An arginine stands out from a helix of the target, the ClpS core domain-containing adaptor protein from Saccharomonospora, offering a binder its charge, its long side chain and its backbone. The nanobody followed here covers this residue and the helices, strands and loops nearby. Every structure and binding effect described is predicted by computation, not measured.

Target sequence: MRSCDDAPVPDYQWFVRIHDDDTTSMIVALYLLHRLCGVAWPQAAQLTVAVQRKGFADVAACASRDEAEGLVVALQRGGLRATLRCR

Starting nanobody: QVQLQESGGGLVQPGSSLRLSCAASGFEFSDFQMHWVRQAPGKGPEWVSSINVYGDFINYATSVKGRFSISRDNPSKTLYLQMNSLRPEDSAVYYCAAVKHIFIGDDERVLYYRGQGTQVTVSS

Backbone model:
């Protein structure tokens, strides 16, 4: 496994992952995925199902750590359990 | 045919301001997140800022936060970057990029268009 800080220079190496959470409504999750992550409504629904099935889903590929961190914070403020990942 | 045309770059002194524009055509502008990315000579591309399709979620790189302001006008299919308090380290070619995230099952694919760039040079 390589460090994200040492990764080659292709864009979009940073990912945002959401995790299964007993406290978040499906409607809130759909809204946040669409509004913040730019996911179309049908795919947002598919991602919420994947979270329930697998416990997590990767929902945004980001061009930098800064972009991914900003998105994680925004998702967390909206009530989703979100984390930053490297490819 | 997709086009992204950046303009507004130039040579300025430290502390100056510049406003970049990016005119878009050939795709549905209102469906795409918009980004500014910059590249200095001999360095890799650096993400600068993004704005969602509605214009109400905005994000900045730590290096420019507080100095730069991104905006979009969907009716005119134009993206903007207001750059204030410019520093020599902001010198780069600035590209606008249009990004759309597409999921096939659990797999994300990123549709990415980028313009030809506009040069910003900040020097005394």
């Amino acid at each position: 496994m390589r460090s994200c800080d040492d990764a080659p220079v292709p864009d979009y190496q940073w990912f945002v992952r959401i995790h299964d959470d007993d406290t978040t409504s499906m409607i809130v999750a759909l809204y946040l995925l669409h509004r913040l992550c730019g996911v179309a409504w049908p795919q947002a629904a598919q991602l919420t199902v994947a979270v329930q099935r697998k416990g997590f889903a990767d929902v945004a590929a980001c061009a930098s750590r800064d972009e991914a961190e900003g998105l994680v914070v925004a998702l967390q403020r909206g009530g989703l359990r979100a984390t930053l990942r490297c490819r | 045919q997709v086009q992204l045309q950046e303009s507004g770059g130039g040579l300025v002194q430290p502390g100056s301001s510049l406003r970049l524009s990016c005119a878009a055509s050939g795709f549905e502008f209102s469906d795409f997140q918009m980004h500014w990315v910059r590249q200095a000579p001999g360095k890799g591309p650096e993400w600068v800022s993004s704005i969602n399709v509605y214009g109400d979620f905005i994000n900045y790189a730590t290096s420019v936060k507080g100095r730069f302001s991104i905006s979009r006008d969907n009716p005119s299919k134009t993206l903007y970057l207001q750059m204030n308090s410019l520093r020599p380290e902001d010198s780069a070619v600035y590209y606008c990029a249009a990004v759309k995230h597409i999921f096939i099952g659990d797999d994300e694919r990123v549709l990415y268009y980028r313009g030809q760039g506009t040069q910003v040079t900040v020097s005394s």

Numbering is sequential along each chain and follows no antibody scheme. Each variant is a modified copy of the current lead, initially the starting nanobody.

## Position 56

The first variant has leucine in place of Asp56, a CDR2 residue that forms a salt bridge with the target's Arg35. It is predicted to bind more weakly. No reliable pose emerges, but losing the charge pair is the likely cause.

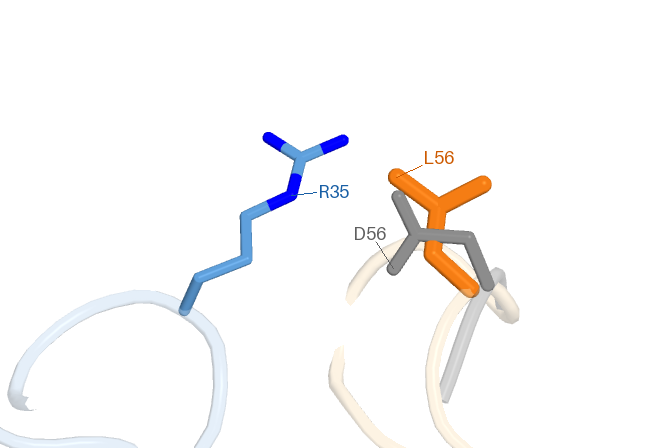
Leucine (orange) in place of Asp56 (gray), laid onto the earlier pose beside target Arg35 (blue). Here and below, any dashes link polar atoms that lie close in one sampled model; some don't hold up in repeat predictions, and the text doesn't count them.

## Positions 52 and 54

Glutamine in place of Asn52 comes with asparagine in place of Tyr54. Asn52 hydrogen-bonds to the backbone of target Arg35, while Tyr54 lies against target His34 and Arg35 and hydrogen-bonds to the histidine. Predicted affinity falls. The new geometry is uncertain, and either substitution could be responsible.

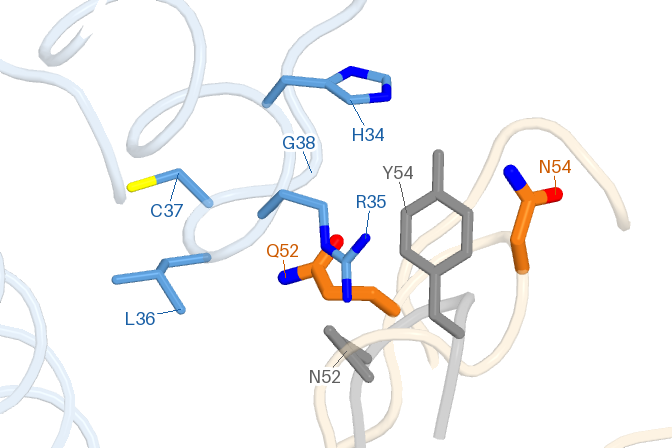
Glutamine for Asn52 and asparagine for Tyr54, with target residues His34 through Gly38.

## Position 103

In CDR3, leucine in place of Phe103 removes a ring that rests on the target's Val39, Gln43, Leu47 and Val59. The variant ranks worse. Its contacts are unresolved, but leucine may be too small to cover this largely nonpolar patch.

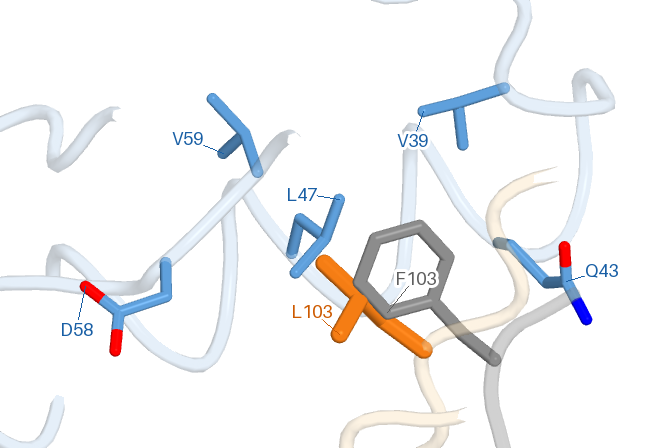
Leucine in place of Phe103, near target Val39, Gln43, Leu47 and Val59.

## Positions 54 and 103

Arginine in place of Tyr54 and histidine in place of Phe103 alter the contacts with target His34 and Arg35 and with the nonpolar patch. Predicted affinity falls steeply. Without a dependable pose, repulsion from Arg35 and a more polar ring on the patch are both plausible causes.

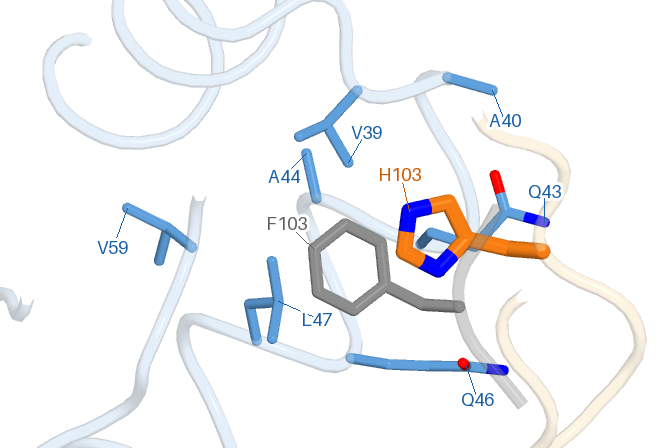
Histidine in place of Phe103, laid onto the earlier pose near target Val39, Gln43, Leu47 and Val59.

## Positions 59 and 103

This variant has glutamine in place of Asn59, which hydrogen-bonds to the backbone of target Glu67, and tyrosine in place of Phe103 on the nonpolar patch. The pair is predicted to be harmless but no improvement, so the current lead stays.

Gln59 only grazes Glu67, and Tyr103 rests on target Leu47. The binder's Ser50 gains a hydrogen bond to Glu67, while its Thr62 loses a backbone bond to target Asp66 and its Glu108 stops packing against target Ala60. Gains and losses may cancel.

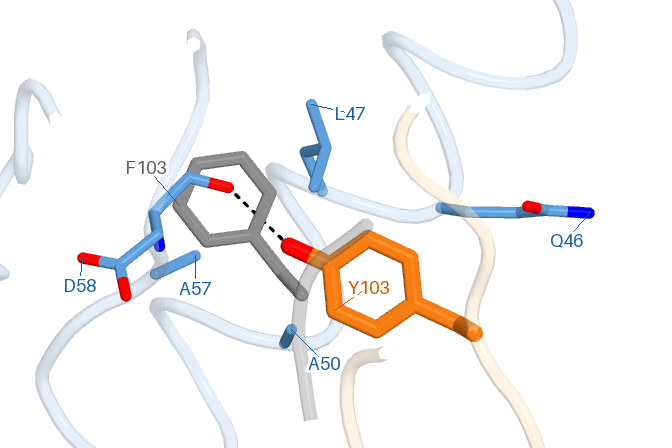
Tyrosine in place of Phe103, with the old binder laid onto the new pose near target Gln46, Leu47 and Ala50.

## Positions 54 and 103 again

Phenylalanine in place of Tyr54 removes the hydroxyl beside target His34, and aspartate in place of Phe103 brings a charge to the nonpolar patch. The variant ranks far worse and cannot be placed with confidence. Burying a carboxylate is probably costly, though the missing hydroxyl may also matter.

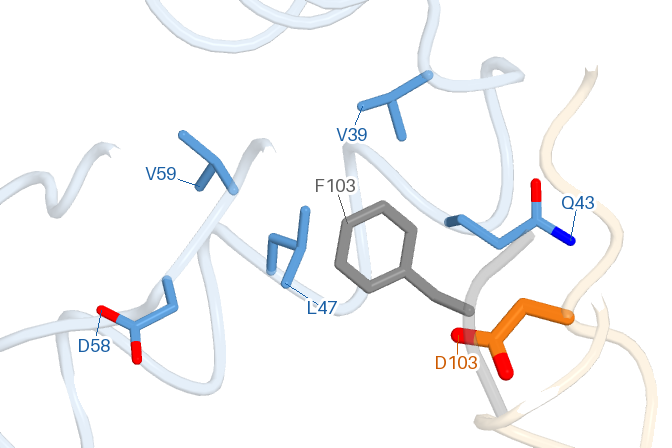
Aspartate in place of Phe103, laid onto the earlier pose near target Val39, Leu47, Asp58 and Val59.

## Position 103 again

Lysine in place of Phe103 presents a positive charge to the same patch. This single substitution is predicted to be very harmful. No clear pose results, but since leucine costs less, the patch appears to want nonpolar character as well as size.

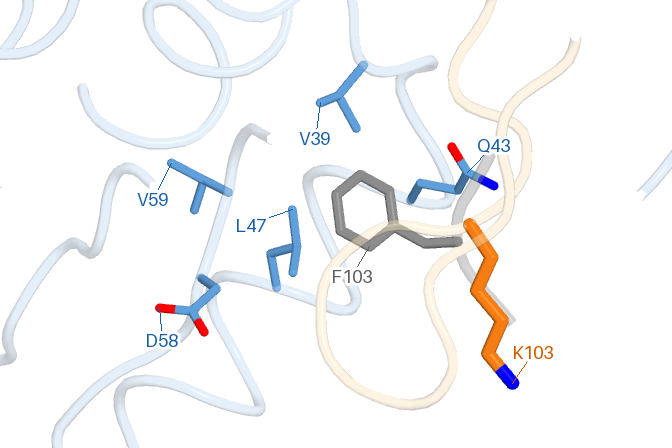
Lysine in place of Phe103, near target Val39, Leu47, Asp58 and Val59.

## Positions 59 and 101

Aspartate in place of Asn59, the partner of target Glu67, accompanies phenylalanine in place of His101, which brushes target Cys37 and Ala61. Binding is predicted to weaken. The structure is uncertain: the acid may repel Glu67, or the larger ring may fit poorly.

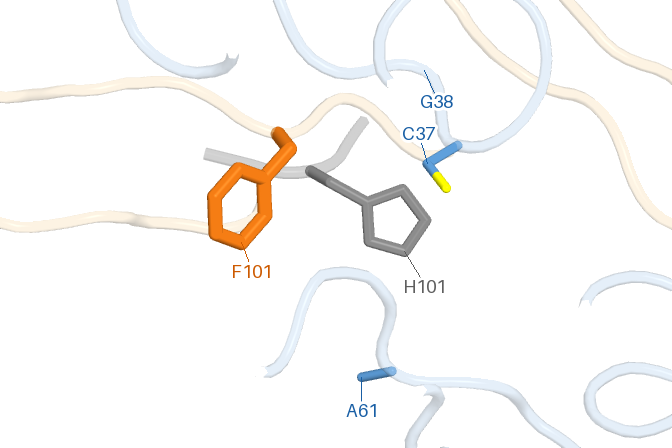
Phenylalanine in place of His101, laid onto the earlier pose near target Cys37, Gly38 and Ala61.

## Positions 101 and 103

Glycine in place of His101 deletes the side chain near target Cys37 and Ala61, while tyrosine in place of Phe103 adds a hydroxyl at the nonpolar patch. Predicted affinity drops sharply, and no trustworthy pose remains. Tyrosine is tolerated alongside Gln59, so suspicion falls on glycine, which may loosen CDR3, although it is never tested alone.

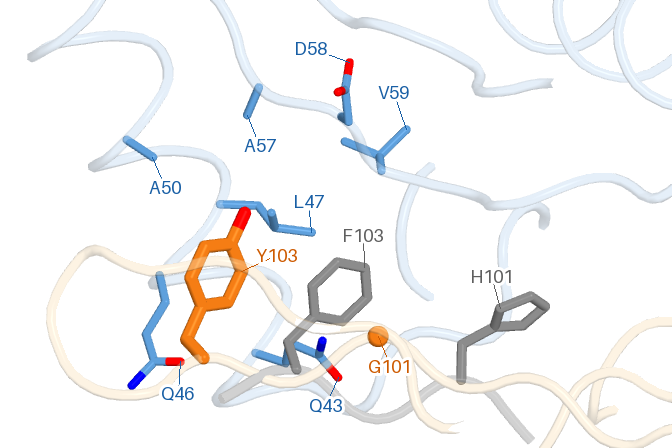
Tyrosine for Phe103 and glycine for His101, with target Gln43, Leu47 and Val59.

## Positions 35 and 105

The binder takes tyrosine in place of His35 and glutamate in place of Gly105, residues in marginal contact with target Glu67 and Gln46, respectively. The combination ranks worse. Both substitutions add bulk, but no firm structure is available to explain the result.

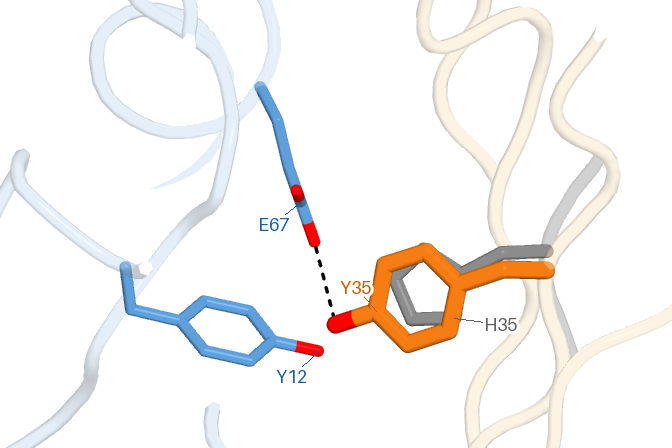
Tyrosine in place of the binder's His35, with target Tyr12 and Glu67.

## Position 108

Leucine in place of Glu108 changes a CDR3 residue that lies on target Ala60 and Ala61 and hydrogen-bonds to the latter's backbone. The variant is predicted to bind far more tightly and becomes the current lead.

Leu108 still covers both alanines and also reaches target Phe15 and Asp58, while the binder's His101 takes up a hydrogen bond to the Ala61 backbone. A hydrocarbon probably suits these strands better than an acid, which is costly to strip of water and may repel Asp58.

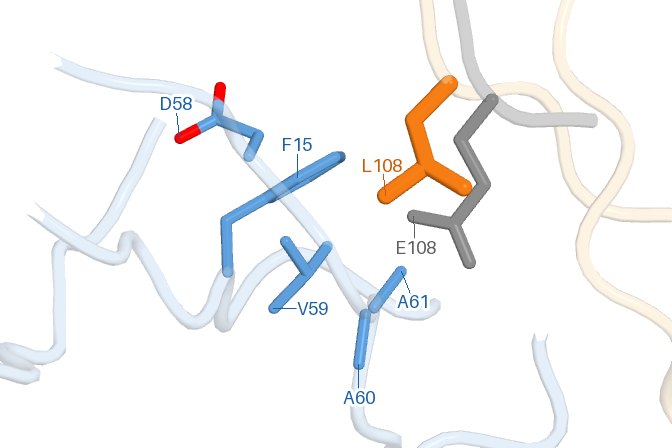
Leucine in place of Glu108, with target Phe15, Asp58, Ala60 and Ala61.

## Position 54

Leucine in place of Tyr54 replaces the ring that meets target His34 and Arg35. Much weaker binding is predicted. Leu54 makes no lasting contact with the target, suggesting that this position depends on tyrosine's reach, flat face or hydrogen bond.

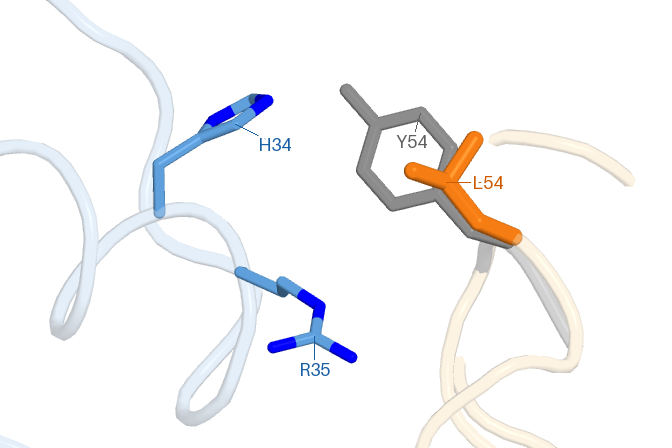
Leucine in place of Tyr54, with target His34 and Arg35.

## Positions 101 and 108

Tyrosine in place of His101 is paired with arginine in place of Leu108. His101 now touches target Ala60 and bonds to the Ala61 backbone, and Leu108 covers both alanines, Phe15 and Asp58. The variant ranks far worse.

Tyr101 keeps the bond but not the packing, and Arg108 retains only Phe15 and Ala60. Among other shifts, the binder's Phe103 leaves target Val59 and its Val99 leaves target Tyr12. Thinner nonpolar contact is a likely cause, to which either substitution could contribute.

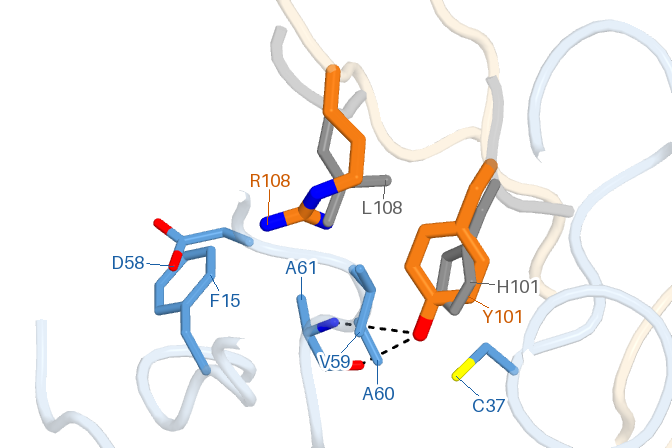
Arginine for Leu108 and tyrosine for His101, with target Phe15, Cys37, Ala60 and Ala61.

## Positions 33 and 53

Isoleucine in place of Gln33, which skims target Glu67, comes with asparagine in place of Val53, which has no steady partner. Predicted affinity rises, and both substitutions join the current lead.

Ile33 lightly touches target Cys37 and Gly38, and Asn53 just reaches Gly38. The binder's Ser50 gains a hydrogen bond to Glu67, while its Trp47 loses contact with target Asp66. These small changes do not clearly explain the gain.

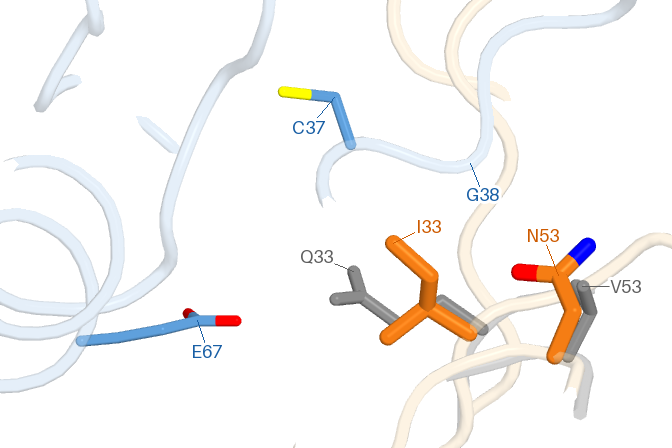
Isoleucine for Gln33 and asparagine for Val53, with target Cys37, Gly38 and Glu67.

## Positions 58 and 99

This variant carries proline in place of Ile58, which makes no consistent target contact, and tryptophan in place of Val99, which touches target Tyr12. The pair is predicted to be helpful and is carried forward.

Trp99 spreads across target Val9, Tyr12, Ala61, Cys62 and Ala63 and hydrogen-bonds to the Ala61 backbone. Elsewhere, the binder's His35 bonds to target Glu67, its Pro45 and Trp47 meet target Pro8 and Asp66, respectively, and its Tyr112 leaves Tyr12. The broad indole plausibly fills space that valine cannot, although Pro58, still without a partner, might help by stiffening CDR2.

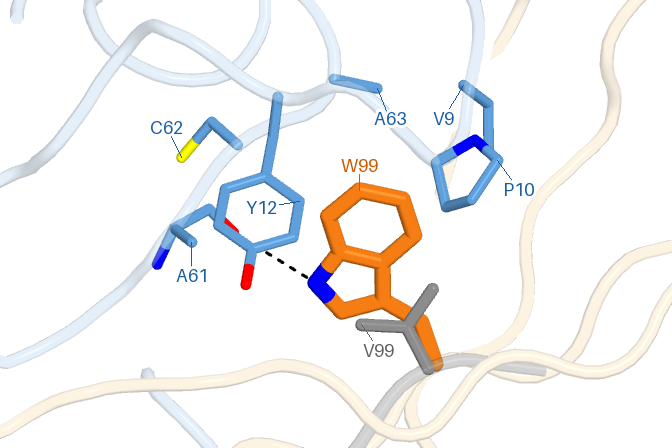
Tryptophan in place of Val99, with target Val9, Tyr12, Ala61, Cys62 and Ala63.

## Positions 54 and 56

Glutamine in place of Tyr54 and isoleucine in place of Asp56 change the ring beside target His34 and the acid paired with target Arg35. The variant is predicted to bind more weakly.

Gln54 scarcely reaches either residue, Ile56 leans on Arg35 without a salt bridge, and the binder's His101 loses a hydrogen bond to the backbone of target Cys37. The lost interactions probably outweigh the new packing, consistent with the single leucine substitutions at both positions.

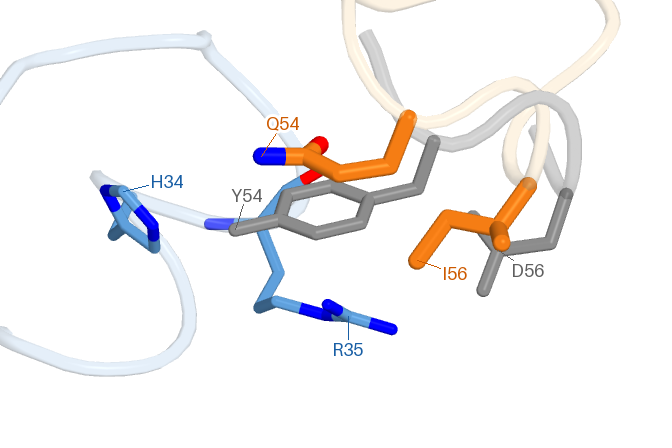
Glutamine for Tyr54 and isoleucine for Asp56, with target His34 and Arg35.

## What the target wants

The best design carries Ile33, Asn53, Pro58, Trp99 and Leu108. It ranks far better than the start, and its interface is predicted with confidence.

Final sequence: QVQLQESGGGLVQPGSSLRLSCAASGFEFSDFIMHWVRQAPGKGPEWVSSINNYGDFPNYATSVKGRFSISRDNPSKTLYLQMNSLRPEDSAVYYCAAWKHIFIGDDLRVLYYRGQGTQVTVSS

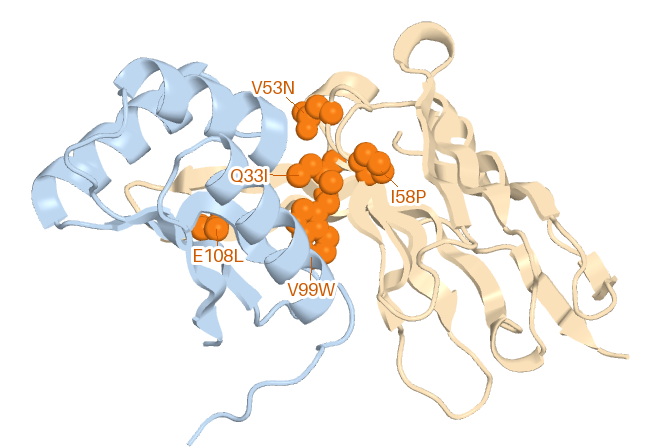
The final complex, with the target pale blue, the binder pale orange and side chains that differ from the start as orange spheres.

The predictions favor a CDR3 rich in nonpolar surface: an aromatic ring at 103 for the patch around target Leu47, leucine at 108 for the strands bearing target Phe15 and Ala60, and probably tryptophan at 99 beside target Tyr12. Histidine at 101 complements these with hydrogen bonds to the target's backbone.

Around target His34 and Arg35, they favor keeping the binder's Tyr54 and Asp56, with Asn52 bonding to the backbone alongside. The binder's His35, Ser50, Asn59 and Thr62 supply polar partners for target Asp66 and Glu67, and its Trp47 and Phe57 add aromatic packing, though their individual worth is untested. The predictions argue against a charge or a smaller side chain at 103, a charge at 108, and the loss of the tyrosine at 54 or the acid at 56.